Mutating an antibody against an archaeal Toprim domain

A phenylalanine, the one residue of its kind in the binding site, sits on a helix of the target, an archaeal Toprim domain-containing protein. The site around it mixes acidic, basic and hydrophobic side chains from helices, strands and loops. The binder is an antibody Fv with a heavy chain (HC) and a light chain (LC). Every structure and every effect on binding described here is computed, and none is measured.

Target sequence: MNDEKFLSLLDSLIEINENTPVIVEGIRDEKALRKIGLKGKIIIFNRGKSLYDFSEIISNLYNEVIILFDNDRRGRYLTRYVSRILESKGVRVNLEYRDFIFSMLEMKGIEEISTFYEESIERRINGKRRRMQ

Starting antibody: VH: EVQLVESGGGLVQPGGSLRLSCAASGFTIRGYWIHWVRQAPGKGLEWVAYISLSVRLKSYADSVKGRFTISADTSKNTAYLQMNSLRAEDTAVYYCARNLSSKVLALAYWGQGTLVTVSS VL: DIQMTQSPSSLSASVGDRVTITCRASQSVRSHLAWYQQKPGKAPKLLIYSASSLQSGVPSRFSGSRSGTDFTLTISSLQPEDFATYYCQQSWSSSYTFGQGTKVEIK

The two are predicted to dock like this:
Amino acid sequence: MNDEKFLSLLDSLIEINENTPVIVEGIRDEKALRKIGLKGKIIIFNRGKSLYDFSEIISNLYNEVIILFDNDRRGRYLTRYVSRILESKGVRVNLEYRDFIFSMLEMKGIEEISTFYEESIERRINGKRRRMQ
Amino acid sequence: EVQLVESGGGLVQPGGSLRLSCAASGFTIRGYWIHWVRQAPGKGLEWVAYISLSVRLKSYADSVKGRFTISADTSKNTAYLQMNSLRAEDTAVYYCARNLSSKVLALAYWGQGTLVTVSS
Amino acid sequence: DIQMTQSPSSLSASVGDRVTITCRASQSVRSHLAWYQQKPGKAPKLLIYSASSLQSGVPSRFSGSRSGTDFTLTISSLQPEDFATYYCQQSWSSSYTFGQGTKVEIK
Repeated sequence: MNDEKFLSLLDSLIEINENTPVIVEGIRDEKALRKIGLKGKIIIFNRGKSLYDFSEIISNLYNEVIILFDNDRRGRYLTRYVSRILESKGVRVNLEYRDFIFSMLEMKGIEEISTFYEESIERRINGKRRRMQ
Repeated sequence: EVQLVESGGGLVQPGGSLRLSCAASGFTIRGYWIHWVRQAPGKGLEWVAYISLSVRLKSYADSVKGRFTISADTSKNTAYLQMNSLRAEDTAVYYCARNLSSKVLALAYWGQGTLVTVSS
Repeated sequence: DIQMTQSPSSLSASVGDRVTITCRASQSVRSHLAWYQQKPGKAPKLLIYSASSLQSGVPSRFSGSRSGTDFTLTISSLQPEDFATYYCQQSWSSSYTFGQGTKVEIK
């Protein structure tokens, strides 16, 4: 895995989240994102609303969102459906963090992201010590 | 129709500066990755830099780090390459290029190139 | 940086020949590998992306394959218009390095 590219992407995600909400499937995903340093708005889909009602509420509050649903059948379905509704209501939907993360990692769900982050940080620290020697 | 048009090339002395522009049409640069790739006369392709506005990333080849800066202006749908402390080995045709899609980063669309000559 | 080593540096072949060009990555790039064709005085043209996927509008005589860190571009029946220089490029790391190129000459 390319740790420099991954860590840079996560730093970018942390920064953009200060002003842009990130939408996830569940509380475990939110916890993992908080663990890596996201401090902005994280919206959990799984709140007992229909996809349309959920998306309409989001469209009334935000002009841009980042979608981070899992890379399984349900997550891809949710991504497609929620994106279509939000875009139809004029919301800019950013899927590139999701696409880039899942292209770089053998990760099944967003909740695993903190583990991958910690491993990448450890490898970077070890690499710096070796170069200094 | 996707189109990229480079401009700003020319003759410059070593140590000088130039700013290249990559004007995009047929798509919005915010949703894509814009690269600069150069080719010295008679030589192969050398990747120089990219910018992604959607994920707010920049990256540079080691040969240009600290001297070149990539940027973009979404209101003008244009990417830029600011080249400082130019050297003779920076002489090349500079292409801008765009990735195929958000899932595929291969360079599907290319401009015509603009020539930069660094000569004393 | 991930280094991409192409071989051969040049080759000559006849129309109708099967031509194979290889590219070796210094470390894994998974399938994040593209092939480009460049003719003199022109910008490069994307042929293959994701190691083996054929770009729209590219003739089916072009194909790509991967075995670990070794990648192959194959032209199944060389045509006169295939005279060009071919480059591989990885897009896995933050440095999008190209191979040094392979010049194909038709005799």

Numbering runs sequentially along each chain. Antibody residues carry HC or LC, and residues without a prefix belong to the target. Each variant is compared with the reference, the best design so far, which at first is the starting antibody.

Q: What does HC S54G, in CDR-H2, do to the prediction?

A: Computed binding goes up. HC Ser54 hydrogen-bonds to target Glu96 and rests against it, while also making a backbone hydrogen bond with Asn94. Glycine keeps only the backbone bond, and HC Ser102 also loses its packing against Glu96. Lost contacts do not explain a gain, though glycine's flexibility may let the loop sit more comfortably beside the target strand. The mutation is carried forward.

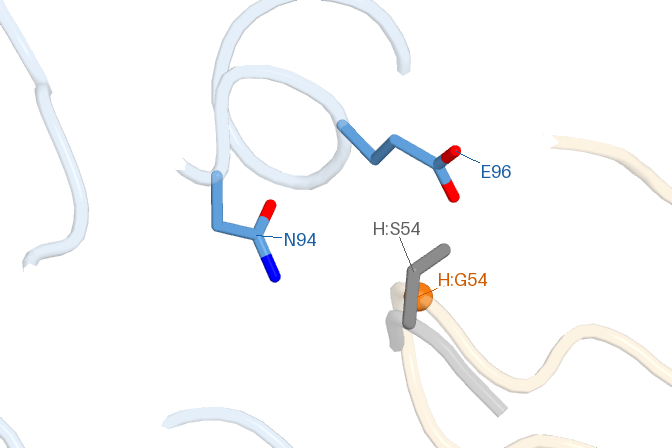
HC S54G beside Asn94 and Glu96, with the old side chain gray, the new one orange and target residues blue. In every panel, a dashed line is a polar contact in that particular model; only those that persist from model to model count as bonds in the text.

Q: How does HC K103E, in CDR-H3, compare?

A: It scores below the reference. HC Lys103 lies against target Asp99, placing a positive side chain by a negative one. Glutamate brings a second negative charge close to that aspartate, and repulsion is the likely cause of the loss. The lysine stays.

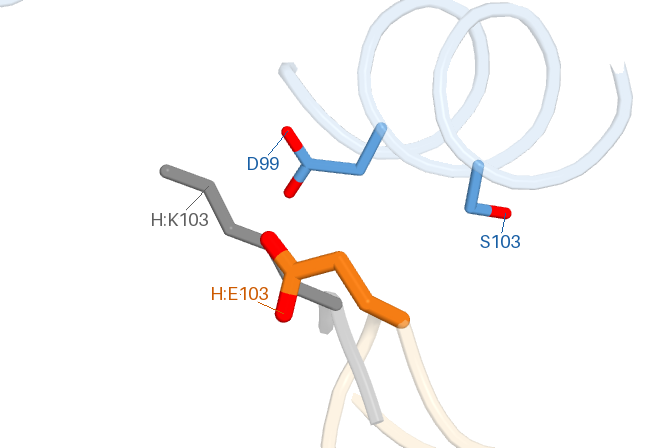
HC K103E with target Asp99 and Ser103.

Q: What follows from LC S94D, in CDR-L3?

A: The prediction is essentially unchanged. In the reference, LC Ser94 only grazes target Asn2, Glu4 and Lys5, and aspartate merely brushes Lys5. The new charge forms no salt bridge and seems too loosely engaged to matter, so serine is retained.

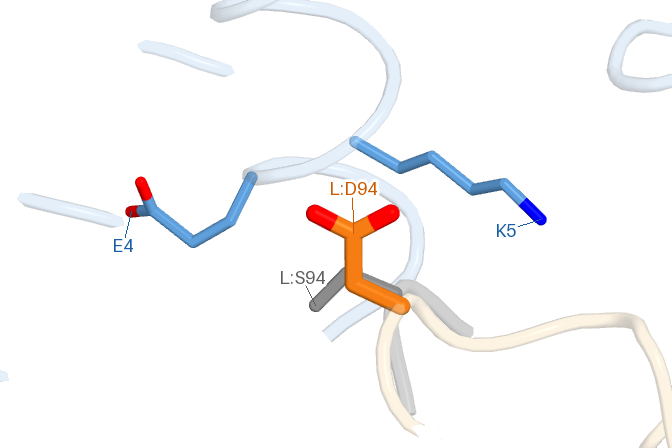
LC S94D near target Glu4 and Lys5.

Q: How does the design fare with HC L57P, in CDR-H2?

A: The result is a large predicted loss. HC Leu57 sits against Ser8 and Leu9 on the target's N-terminal helix. With proline, the complex cannot be placed reliably, so its new contacts are unknown. Proline lacks leucine's reach, restricts the backbone and has no amide hydrogen, any of which could unsettle this loop. The mutation is dropped.

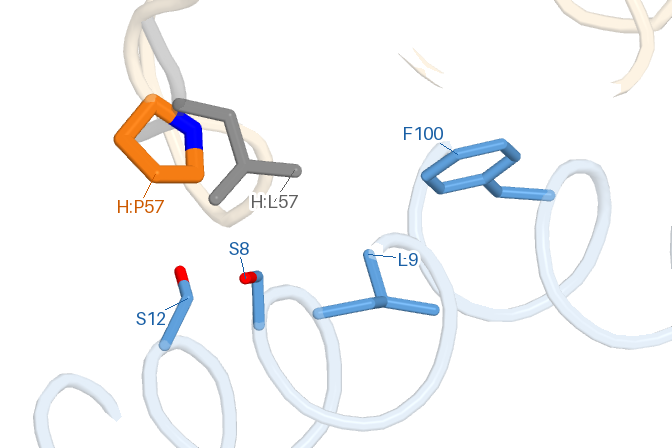
HC L57P, laid onto the earlier design's pose, with target Ser8, Leu9, Ser12 and Phe100.

Q: What is the effect of LC W92Y, in CDR-L3?

A: The variant scores level with the reference. LC Trp92 covers target Met1, Asn2 and Met104 and has a backbone hydrogen bond with Lys5. Tyrosine covers the same residues, trading the Lys5 bond for hydrogen bonds to the backbone of Met1 and Asn2, while LC His32 gains contact with Met104. Either aromatic ring apparently serves, and tryptophan stays.

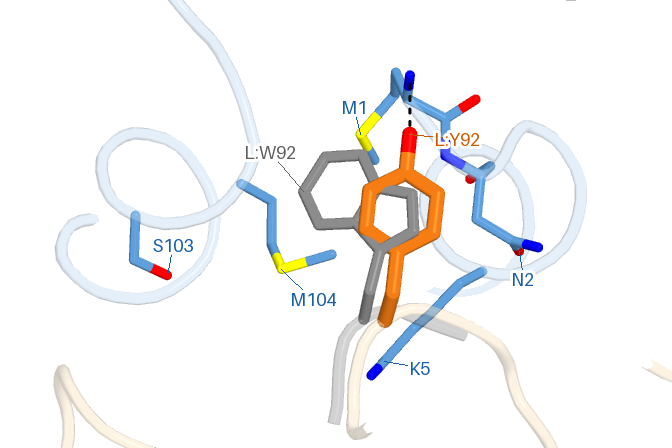
LC W92Y among target Met1, Asn2, Lys5 and Met104.

Q: Where does HC L105A, in CDR-H3, leave the design?

A: It comes out ahead in the prediction. HC Leu105 packs against target Phe100 in the starting antibody, but in the reference it only skims Phe100 and Lys5. Alanine has no lasting contact with the target. The contacts leave the gain unexplained; perhaps shedding a poorly used side chain lets the loop settle. The mutation joins HC S54G in the reference.

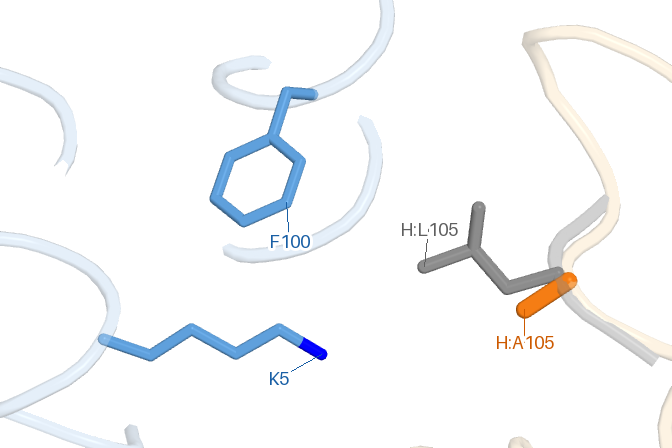
HC L105A near target Lys5 and Phe100.

Q: What happens with HC S52Y, in CDR-H2?

A: The modelled interface deteriorates sharply. HC Ser52 hydrogen-bonds to target Glu96. Tyrosine loses that bond and presses against Glu96 and Phe100 instead. Meanwhile HC Ser102 loses its hydrogen bond and packing with Asp99, and HC Lys103 also leaves Asp99. The ring probably takes up too much room and pushes CDR-H3 off its partner, a cost that new aromatic contact does not repay. Serine is kept.

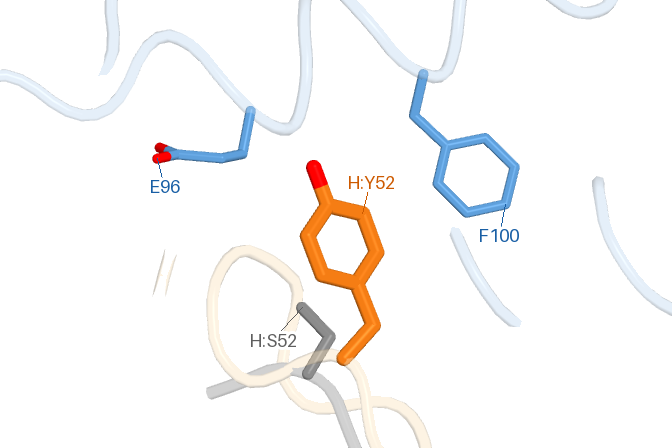
HC S52Y with target Glu96 and Phe100.

Q: How does HC Y32N, in CDR-H1, turn out?

A: Computed binding holds steady. HC Tyr32 has only a glancing contact with target Glu96, and the same is true of asparagine. The ring seems to contribute little to the interface, and the reference remains as it is.

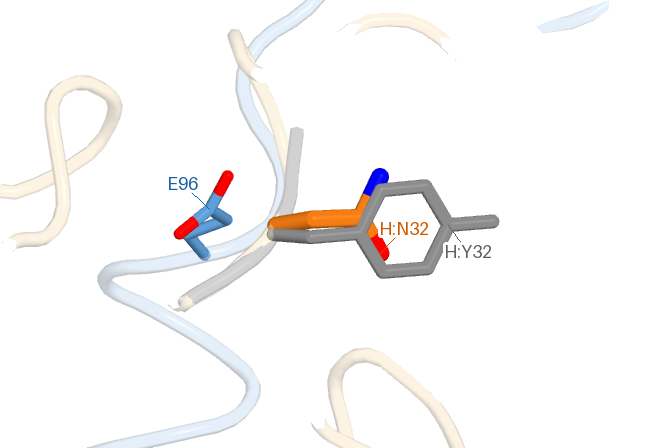
HC Y32N near target Glu96.

Q: What does HC R56N, in CDR-H2, bring?

A: It brings a predicted loss. HC Arg56 lies against target Ile16, whereas the shorter asparagine only brushes Ser12 and Glu15. Arginine has a long hydrocarbon stem as well as a charge, and that reach toward a hydrophobic neighbour is plausibly what matters here. Arginine remains.

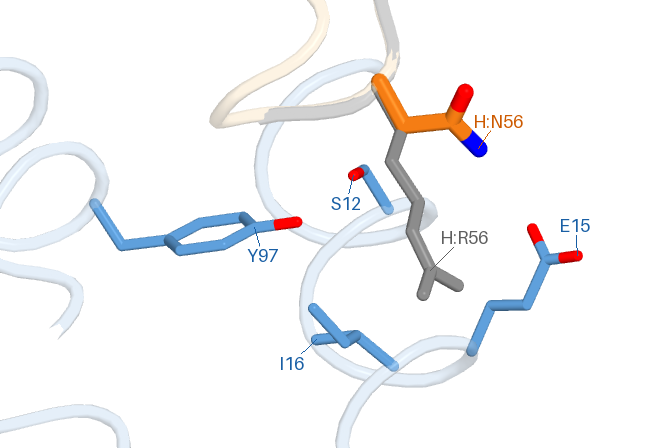
HC R56N with target Ser12, Glu15 and Ile16.

Q: How does LC Y96D, in CDR-L3, measure up?

A: The modelled interface improves. LC Tyr96 hydrogen-bonds to target Lys5 and packs against it. Aspartate has the right charge for a lysine but makes only faint contact, so a direct salt bridge is not the explanation.

The contacts also shift elsewhere. LC Arg30 gains packing and a salt bridge with target Glu106, and HC Lys103 gains contact with Ser103. In exchange, LC His32 gives up its packing and hydrogen bond with Ser103, and LC Trp92 leaves Met104. Removing the ring may allow the antibody to reseat in a way that is better overall. The mutation is carried forward with HC S54G and HC L105A.

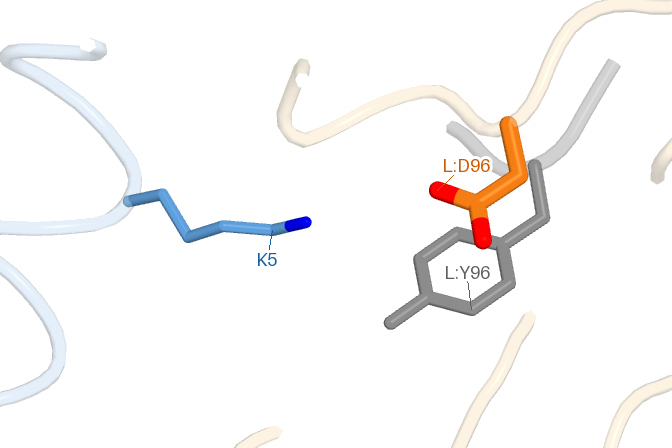
LC Y96D near target Lys5.

Q: What comes of LC R30A, in CDR-L1?

A: Computed binding goes down steeply. LC Arg30 lies along target Glu106 and forms a salt bridge with it, while alanine holds no stable contact. LC His32 also loses its hydrogen bond to Glu106, HC Leu57 leaves Phe100, and HC Lys103 leaves Ser103, although LC Trp92 regains Met104. Changes in both chains suggest that the arginine helps hold the whole antibody in position. It stays.

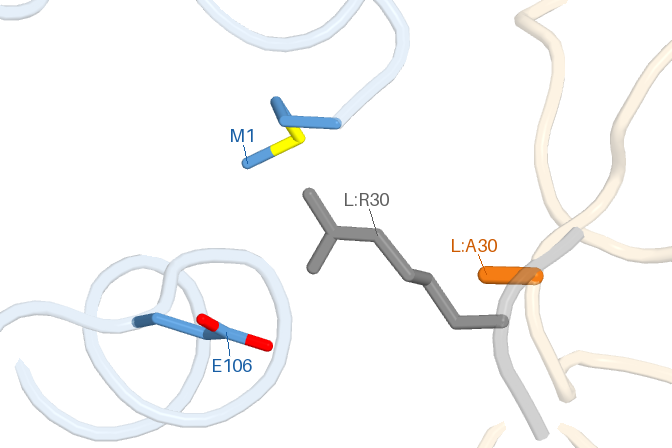
LC R30A with target Met1 and Glu106.

Q: And LC R30S, at the same position?

A: This variant scores far below the reference. Serine likewise loses the salt bridge and packing with target Glu106 and finds no steady partner. Again HC Leu57 leaves Phe100, HC Lys103 leaves Ser103 and LC Trp92 returns to Met104, while this time LC His32 loses Met104. A hydroxyl apparently cannot replace a long, positive side chain, although these variants do not separate length from charge. Arginine is retained.

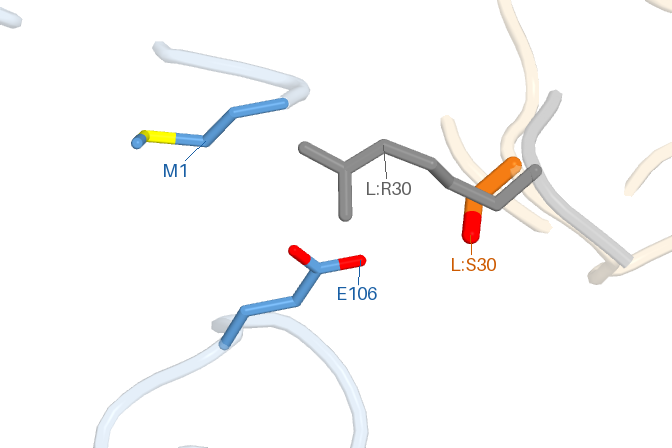
LC R30S with target Met1 and Glu106.

Q: What is the result of HC L57A, in CDR-H2?

A: The variant comes out behind in the prediction. In the current reference, HC Leu57 touches target Ser8, Leu9 and Phe100, bridging separate helices. Alanine keeps none of these contacts steadily. Both substitutions at this position are consistent with a need for hydrophobic bulk, and proline's larger loss may reflect an added backbone penalty. Leucine stays.

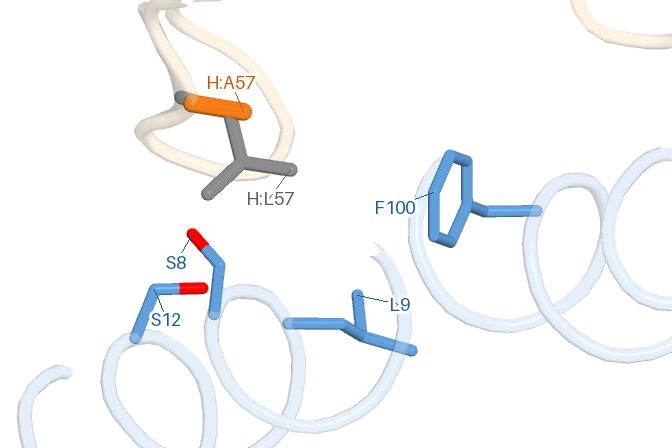
HC L57A with target Ser8, Leu9 and Phe100.

Q: How does LC S94I, in CDR-L3, affect the design?

A: There is no clear predicted gain or loss. LC Ser94 now rests against target Glu4, and isoleucine does the same. With polar, acidic and hydrophobic side chains all performing alike, this position seems indifferent to chemistry. Serine is left in place.

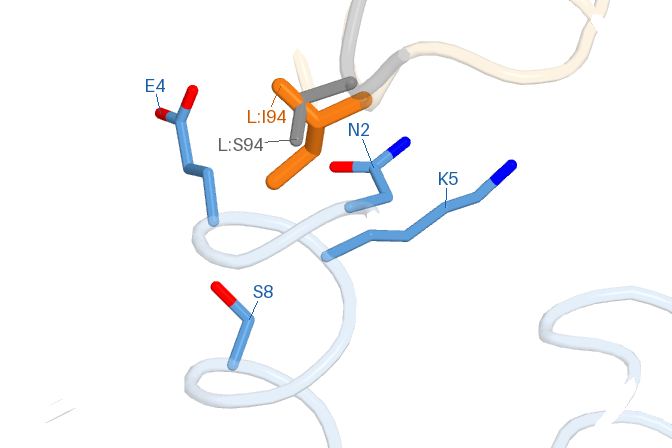
LC S94I near target Asn2, Glu4, Lys5 and Ser8.

Q: What does HC R30S, in CDR-H1, do?

A: The prediction hardly moves. HC Arg30 packs against target Arg92, which puts positive charges close together. Serine makes no persistent contact, removing both the packing and the repulsion. These effects may cancel, or both may be small. The mutation is not adopted.

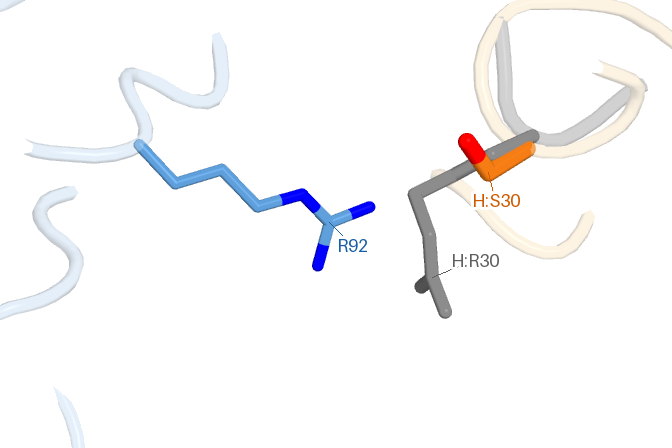
HC R30S near target Arg92.

Q: How does HC V55I, in CDR-H2, compare with the reference?

A: The two score about the same. HC Val55 nestles against target Leu9, Glu96 and Tyr97, with backbone hydrogen bonds involving Ser12 and Tyr97. Isoleucine keeps the Ser12 bond and the packing on Glu96 and Tyr97, but exchanges Leu9 for Phe100 and loses the Tyr97 bond. LC Ser94 also gains a hydrogen bond to Glu4. The extra carbon seems to redistribute contacts without improving the fit, so valine stays.

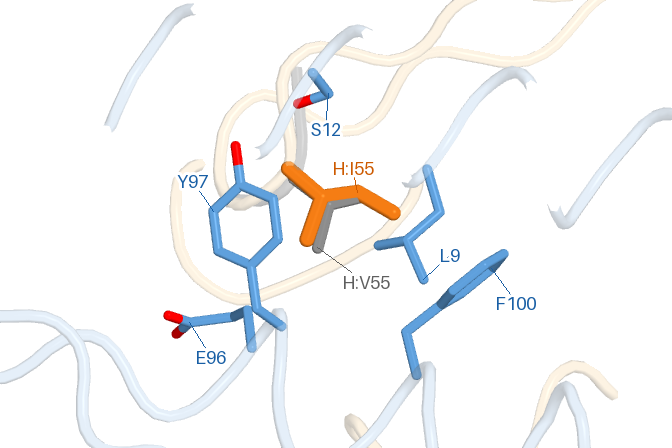
HC V55I among target Leu9, Ser12, Glu96, Tyr97 and Phe100.

The best design overall carries HC S54G, HC L105A and LC Y96D. It comes out far ahead of the starting antibody in the prediction, and its interface is modelled with confidence.

Final antibody: VH: EVQLVESGGGLVQPGGSLRLSCAASGFTIRGYWIHWVRQAPGKGLEWVAYISLGVRLKSYADSVKGRFTISADTSKNTAYLQMNSLRAEDTAVYYCARNLSSKVAALAYWGQGTLVTVSS VL: DIQMTQSPSSLSASVGDRVTITCRASQSVRSHLAWYQQKPGKAPKLLIYSASSLQSGVPSRFSGSRSGTDFTLTISSLQPEDFATYYCQQSWSSSDTFGQGTKVEIK

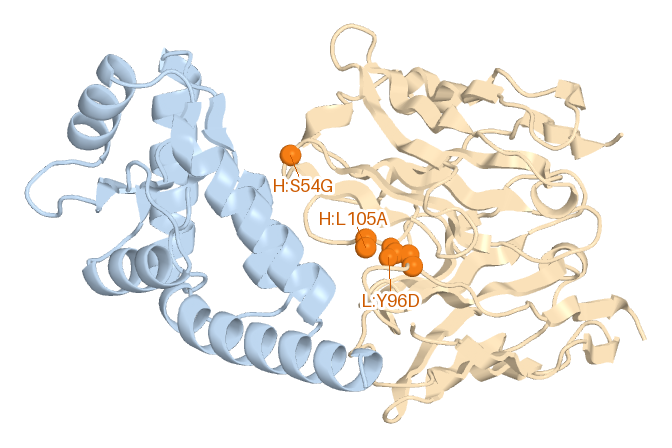
The final complex, with the target pale blue, the antibody pale orange and the side chains that differ from the start shown as orange spheres.

For this target, the predictions favor a long, positive side chain at LC 30 to pair with Glu106, and a small hydrogen-bonding one at HC 52 beside Glu96. They favor leucine at HC 57 against Ser8, Leu9 and Phe100, valine or isoleucine at HC 55, and arginine's reach at HC 56 toward Ile16. Asp99 is met by HC Ser102 and HC Lys103, and the target's N-terminus accepts tryptophan or tyrosine at LC 92. HC Trp33 covers Phe100 and Met104 in the model, though its contribution is untested.

The predictions also favor less bulk in certain places: glycine at HC 54, alanine at HC 105 and aspartate at LC 96. HC 30, HC 32 and LC 94 tolerate the substitutions tried. They argue against an acid at HC 103, a large ring at HC 52, proline at HC 57, and short side chains at HC 56, HC 57 or, above all, LC 30.